Engineer: The target is the lysozyme inhibitor LprI-like N-terminal domain-containing protein from Atopomonas.

Target sequence: MRYLFPVLSLVVSTSVHAGALNDCYDRVDTRPAVSQCLSQRLDTAQQEHTALASAALNEARSLDGVTDGRHRAVQRFQQAESAFNQYRQDFCSYTQALLASGNGAEQAALACLIDLTEAHTQRLRNR

Starting nanobody: QVQLVESGGGLVQPRGSLRLSCAASGFEIILYDMSWYRQAPGKEREMVSTIEALEGSTNYSDSVKGRFTISRDNAKNTVYLHMNSLKPEDTAVYYCNADMGSGSPWGQGTQVTVSS

Predicted complex (target, then binder):
Amino acid sequence: MRYLFPVLSLVVSTSVHAGALNDCYDRVDTRPAVSQCLSQRLDTAQQEHTALASAALNEARSLDGVTDGRHRAVQRFQQAESAFNQYRQDFCSYTQALLASGNGAEQAALACLIDLTEAHTQRLRNR
Amino acid sequence: QVQLVESGGGLVQPRGSLRLSCAASGFEIILYDMSWYRQAPGKEREMVSTIEALEGSTNYSDSVKGRFTISRDNAKNTVYLHMNSLKPEDTAVYYCNADMGSGSPWGQGTQVTVSS
């Protein structure tokens, strides 16, 4: 009587989303090159946000057109964007201040701006 | 921080021209109605011109129609006021504004003086 018990190895893959700072450190080897990578990625994140926010604003205008403005979709969207902009600036300034005596405070602030902007753009994409 | 910085003001002779600039930071100007206002000594602040979000439809007060042109450069995140045929009554501090509802940001203003 031969019993073969296969050893089933369960590989648990955990996805760790380390954000823009780690992504740039994975791509380049020097601190100045990381700063350049972050600046370029912030520009890209901003352009993507502009595109998605403009589409969302157009959609809100169309909705207000067919609802005779009853739901104030344009105003509510613009207020949400304004609140996000204020939150992002203040929170990333706070993040920079936490590292005022440490290395990479400016890089952490840039990465904070990128990460919050990309997350907000994804929320707009999935609306 | 959300910020507006006006520049380009100065002293000019009647029928002269100036271009004012409003550099915006912390938000994208294409998403908001952007306006120029002015305030002369002893007067209330008054609307001069507006450029609407997205398509950029323009509106002007009657006192500046045909003489002033509002424009924007979305890539530079900057709004302009091109002022032609200036008159002494155009003398004022000029302010840029973004309509964000309550708490809308204003700049510090730029002085325009048209000699009489």

Analyst: All the structures and binding outcomes here are computed, not measured.

Engineer: Numbering sequentially along each chain, round 1 makes three binder replacements: L to E at position 31, Y to F at position 32 and A to G at position 53. What happens?

Analyst: Computed binding goes down sharply. In the starting CDR1, L31 rests against target A53, and its backbone hydrogen-bonds to target Q78, while Y32 bonds to the target backbone at Q78 and S82. In CDR2, the backbone of binder A53 bonds to target R61. The variant has no reliable pose, and this round alone cannot divide the blame.

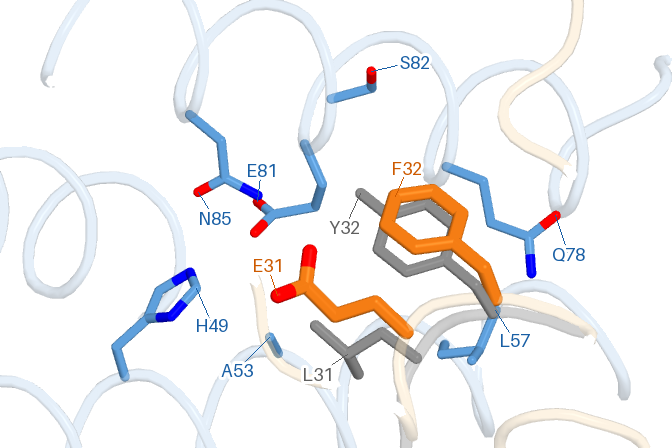
L to E at position 31 and Y to F at position 32, overlaid on the earlier pose near target A53, Q78 and S82, with old side chains gray, new ones orange and target residues blue. Throughout, dashed lines are the polar contacts of just the one model drawn; the text counts only contacts that most of the models share.

Engineer: What about round 2, E to F at position 28 in CDR1?

Analyst: It is a large predicted loss. Binder E28 lies against target H49 and T50 and hydrogen-bonds to both. A phenylalanine side chain cannot make those bonds, which may be why this variant's placement is uncertain.

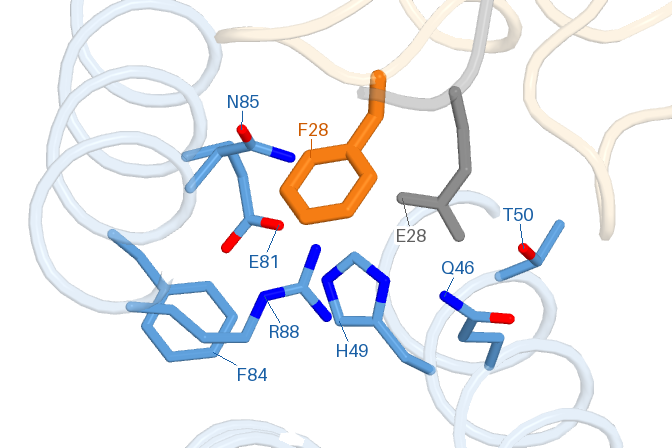
E to F at position 28, with target H49, T50, E81 and F84.

Engineer: Round 3 takes Y to F at position 32 alone.

Analyst: That is predicted to be harmless, with no clear gain, so the starting design stays. The ring still contacts target Q78 but loses its hydrogen bonds. New backbone bonds from binder V2 and G26 to target Q89 and R88, respectively, may compensate.

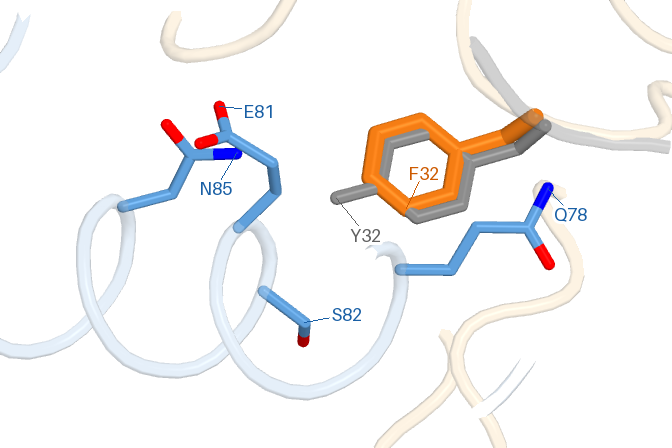
Y to F at position 32, beside target Q78 and S82.

Engineer: And round 4, L to I at position 54 in CDR2?

Analyst: Predicted affinity decreases. Binder L54 fits against S54, L57, N58 and R61 on a target helix, whereas isoleucine keeps only S54 and L57. Both are hydrophobic, so the difference probably lies in shape: isoleucine branches closer to the backbone.

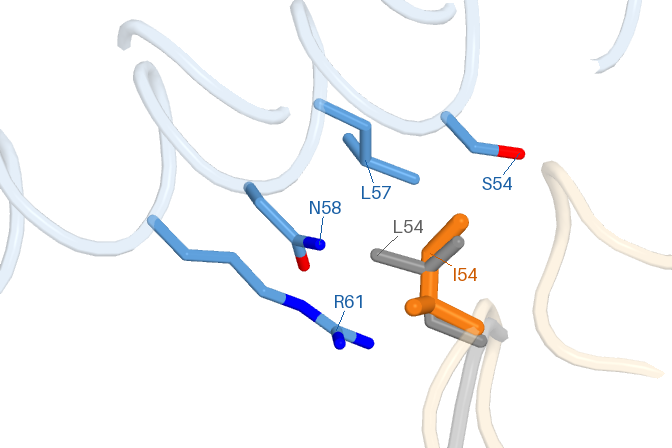
L to I at position 54, with target S54, L57, N58 and R61.

Engineer: How does L to M at position 54 fare in round 5?

Analyst: It is expected to hurt. Leucine's fit along the helix gives way to an uncertain pose. Methionine is unbranched and more flexible, again suggesting that hydrophobicity alone is insufficient here.

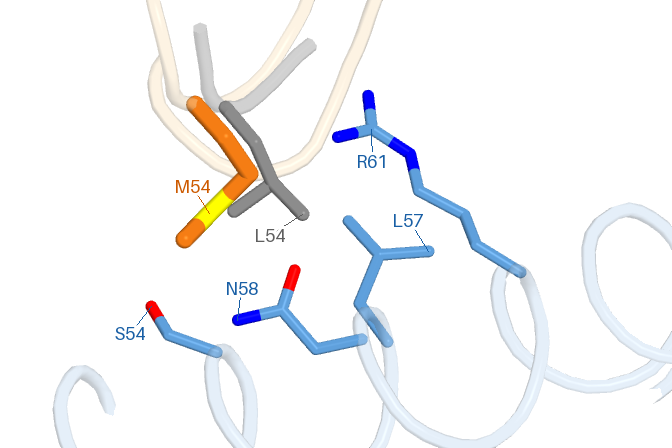
L to M at position 54, with target S54, L57, N58 and R61.

Engineer: Round 6 is E to T at position 28.

Analyst: Computed binding goes down steeply, and the binder cannot be placed with confidence. Threonine can hydrogen-bond, but may be too short to reach target H49 and T50 as glutamate does.

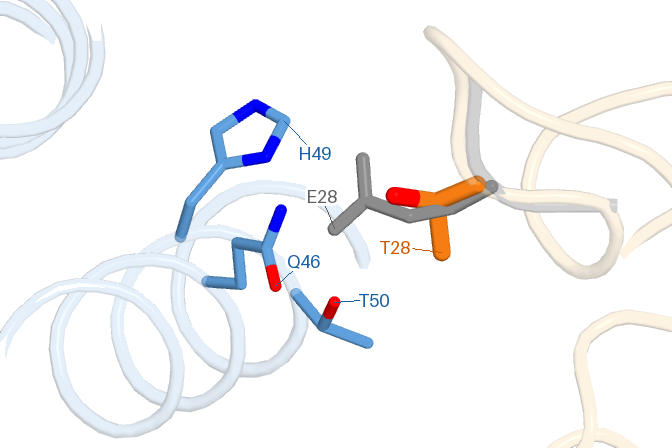
E to T at position 28, near target Q46, H49 and T50.

Engineer: What does L to D at position 31 do in round 7?

Analyst: It is predicted to be very harmful, leaving no dependable pose. Leucine offers target A53 a nonpolar surface, while aspartate would bring a charge that is costly to bury. The glutamate placed here in round 1 may suffer likewise.

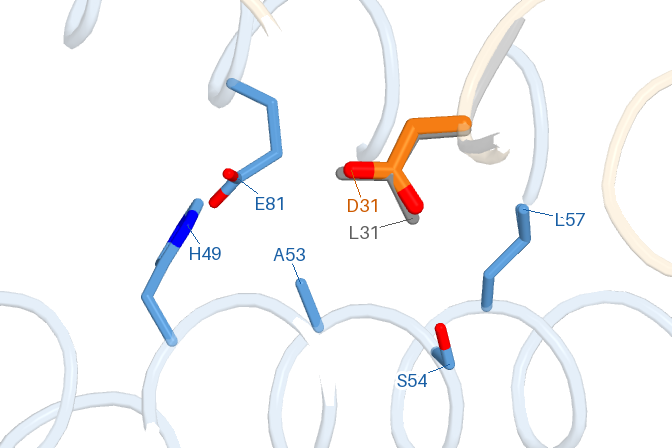
L to D at position 31, overlaid on the earlier pose near target A53, L57 and E81.

Engineer: Round 8 combines L to T at position 31, A to Q at position 53 and L to W at position 54.

Analyst: The combination is a predicted loss. The binder adopts a different pose, in which T31 gives up leucine's contacts and only grazes target T50 and S54. Binder Q53 bonds to target N85 instead of R61, and W54 spreads over a target patch including L57, F77 and E81. These contacts apparently fail to make up for the old ones, though no single replacement can be blamed.

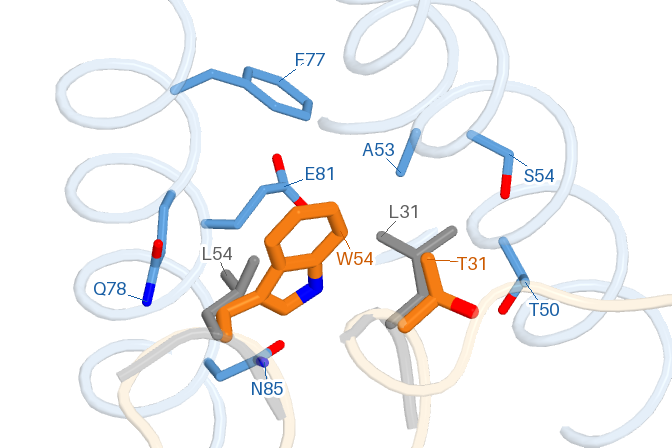
L to W at position 54 and L to T at position 31, with the old binder overlaid on the new pose near target T50, F77 and E81.

Engineer: In round 9, what comes of F to W at position 27 in CDR1?

Analyst: Predicted affinity increases. Phenylalanine only brushes target N85, whereas tryptophan settles against it, plausibly because its larger ring reaches farther. The backbone of binder G26 also gains a hydrogen bond to target R88. This becomes the best design so far, and W27 carries forward.

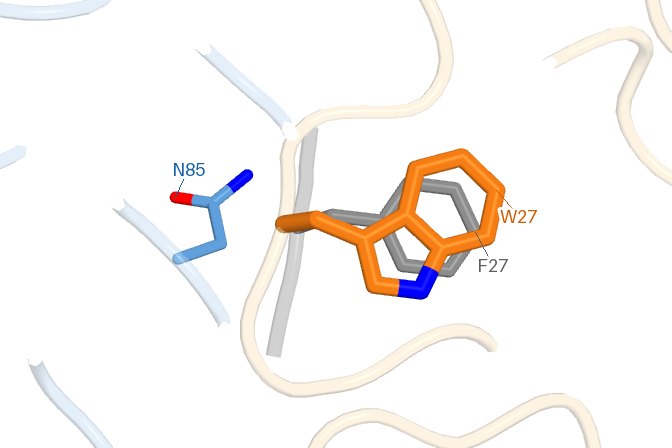
F to W at position 27, beside target N85.

Engineer: With W27 present, round 10 repeats E to F at position 28.

Analyst: It is expected to hurt badly. The ring contacts target Q46 and H49, but the hydrogen bonds to H49 and T50 disappear, and binder L54 loses its contact with target N58. Packing at this spot seems a poor substitute for those bonds.

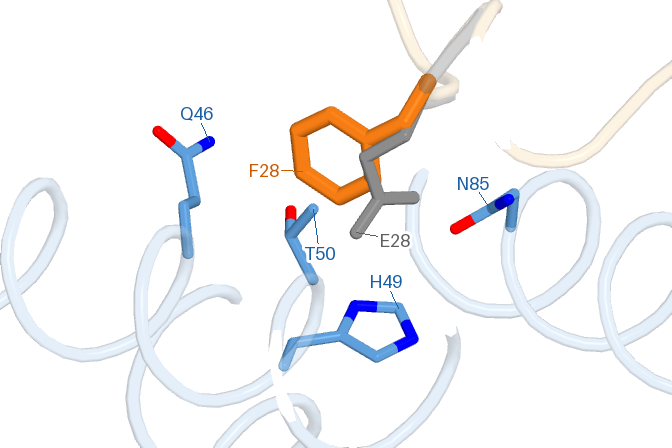
E to F at position 28, with target Q46, H49, T50 and N85.

Engineer: Round 11 has I to P at position 30, Y to D at position 32 and, in CDR3, D to L at position 99.

Analyst: Predicted affinity decreases greatly, and no trustworthy pose emerges. Binder I30 and D99 make only glancing contacts beforehand, while Y32 sits against target Q78. Losing that ring or constraining the loop with proline could matter, but the effects cannot be separated.

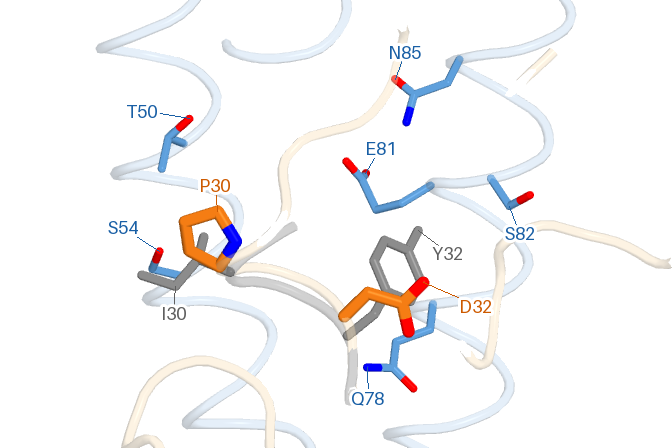
Y to D at position 32 and I to P at position 30, near target T50, S54, Q78 and S82.

Engineer: What about round 12, with W to F at position 27, E to F at position 28 and M to F at position 100?

Analyst: Together they give a large predicted loss. Binder F28 trades glutamate's hydrogen bonds for packing against target H49, E81, F84 and N85, while F27 only skims N85 and S82. In CDR3, F100 loses methionine's faint contact with target Q79 and S82. The bonds from binder G26 to target R88 and from binder Y32 to target S82 also go. Other contacts form, so the cause is unclear.

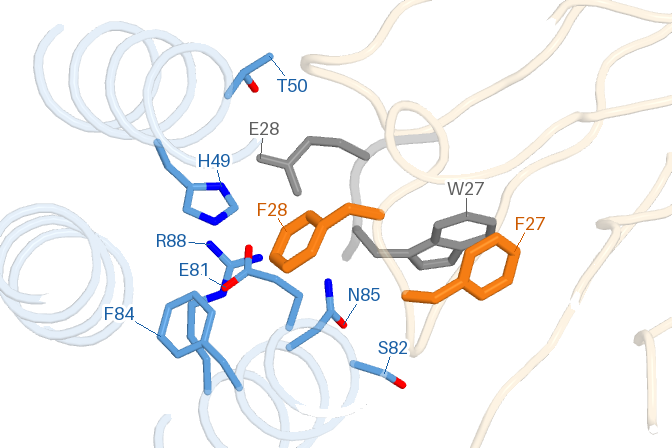
E to F at position 28 and W to F at position 27, with target H49, E81, F84 and N85.

Engineer: Round 13 is Y to L at position 32.

Analyst: Computed binding goes far down, with no well-defined pose. Leucine has neither the hydroxyl that bonds to the target backbone nor the ring that meets target Q78. Since phenylalanine is tolerated in the starting design, the flat ring seems the more important feature.

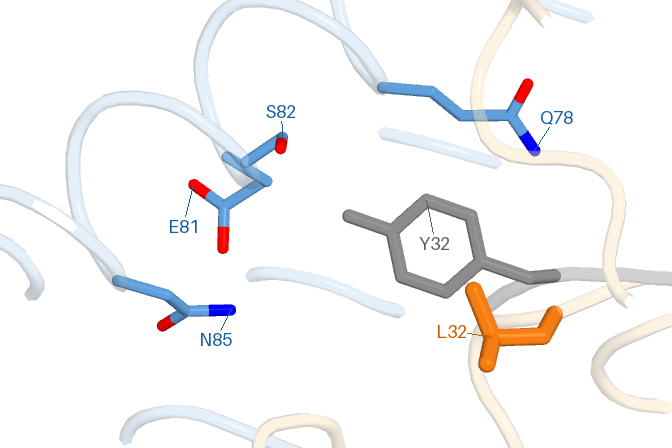
Y to L at position 32, beside target Q78, E81 and S82.

Engineer: And I to A at position 30, in round 14?

Analyst: It is predicted to be very harmful. Binder I30 only grazes target T50 and S54, and alanine makes no lasting contact. The wider change is that binder Y32 leaves target Q78 and S82 and bonds to N85 instead. Isoleucine's bulk may therefore support the shape of CDR1.

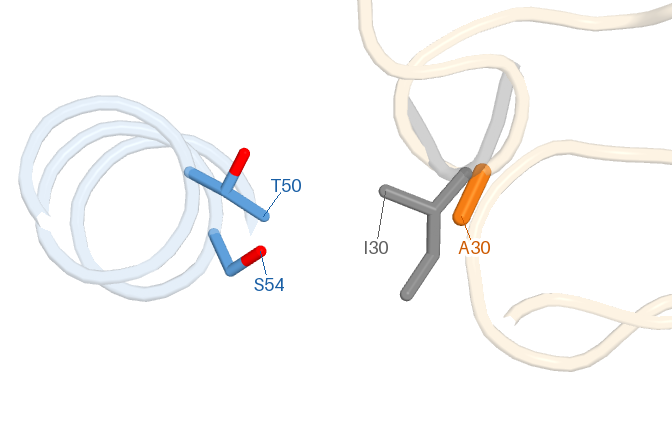
I to A at position 30, near target T50 and S54.

Engineer: Round 15 combines W to F at position 27, E to F at position 28 and S to D at position 102.

Analyst: That is a large predicted gain, making it the best design so far. The pose shifts, and binder F28 exchanges glutamate's hydrogen bonds for a place among target H49, E81, F84, N85 and R88. Binder F27 touches target N85 more lightly than tryptophan does, while the G26 backbone bonds to target S82 and N85 instead of R88. Binder Y32 loses its bond to target S82, and binder A53 its bond to target R61. Position 102, in CDR3, has no persistent target contact before or after.

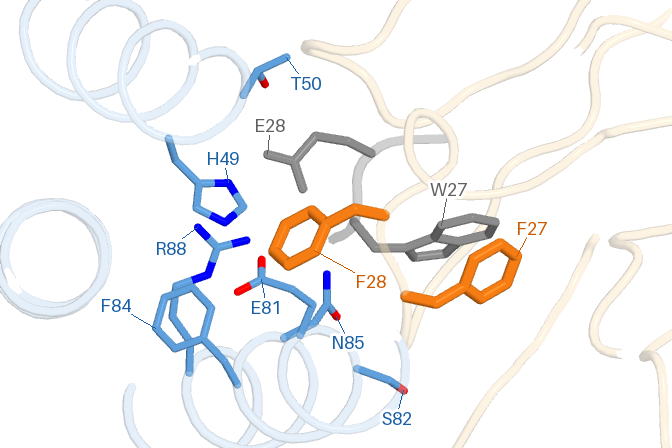
E to F at position 28 and W to F at position 27, with target H49, E81, F84, N85 and R88.

Engineer: Which design is best overall?

Analyst: The one from round 15: QVQLVESGGGLVQPRGSLRLSCAASGFFIILYDMSWYRQAPGKEREMVSTIEALEGSTNYSDSVKGRFTISRDNAKNTVYLHMNSLKPEDTAVYYCNADMGDGSPWGQGTQVTVSS

Its predicted binding is far better than the start's, and its interface is modelled with confidence. Position 27 is back to phenylalanine, so only F28 and D102 are new. Round 2 has F28 alone, so D102 makes the difference in that background. The contacts do not explain how, and D102 is never tried without F28.

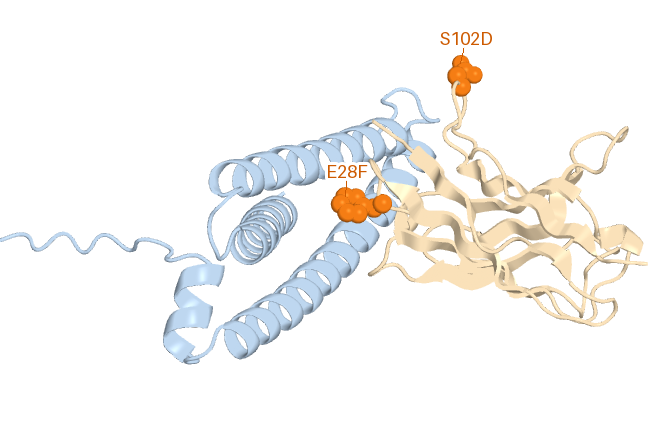
The whole final complex, with the target pale blue, the binder pale orange and side chains that differ from the start as orange spheres.

Engineer: What does this target want from a binder?

Analyst: The predictions favor CDR1 and CDR2 lying against its helices. In CDR1, that means a nonpolar L31 against target A53, L57, F77 and E81, an aromatic ring at binder position 32 against target Q78, and a bulky I30 beside target T50. Backbone bonds from binder Q1 and G26 engage the target around S82, N85 and Q86. In CDR2, they favor leucine's shape at position 54, and E55 keeps a salt bridge to target R61, though no round varies it.

At binder position 28, phenylalanine packed between target H49 and R88 is favored only in the design with D102, and glutamate does better otherwise. The predictions argue against acidic residues at binder position 31, losing the ring at 32, alanine at 30, threonine at 28, and isoleucine or methionine at 54.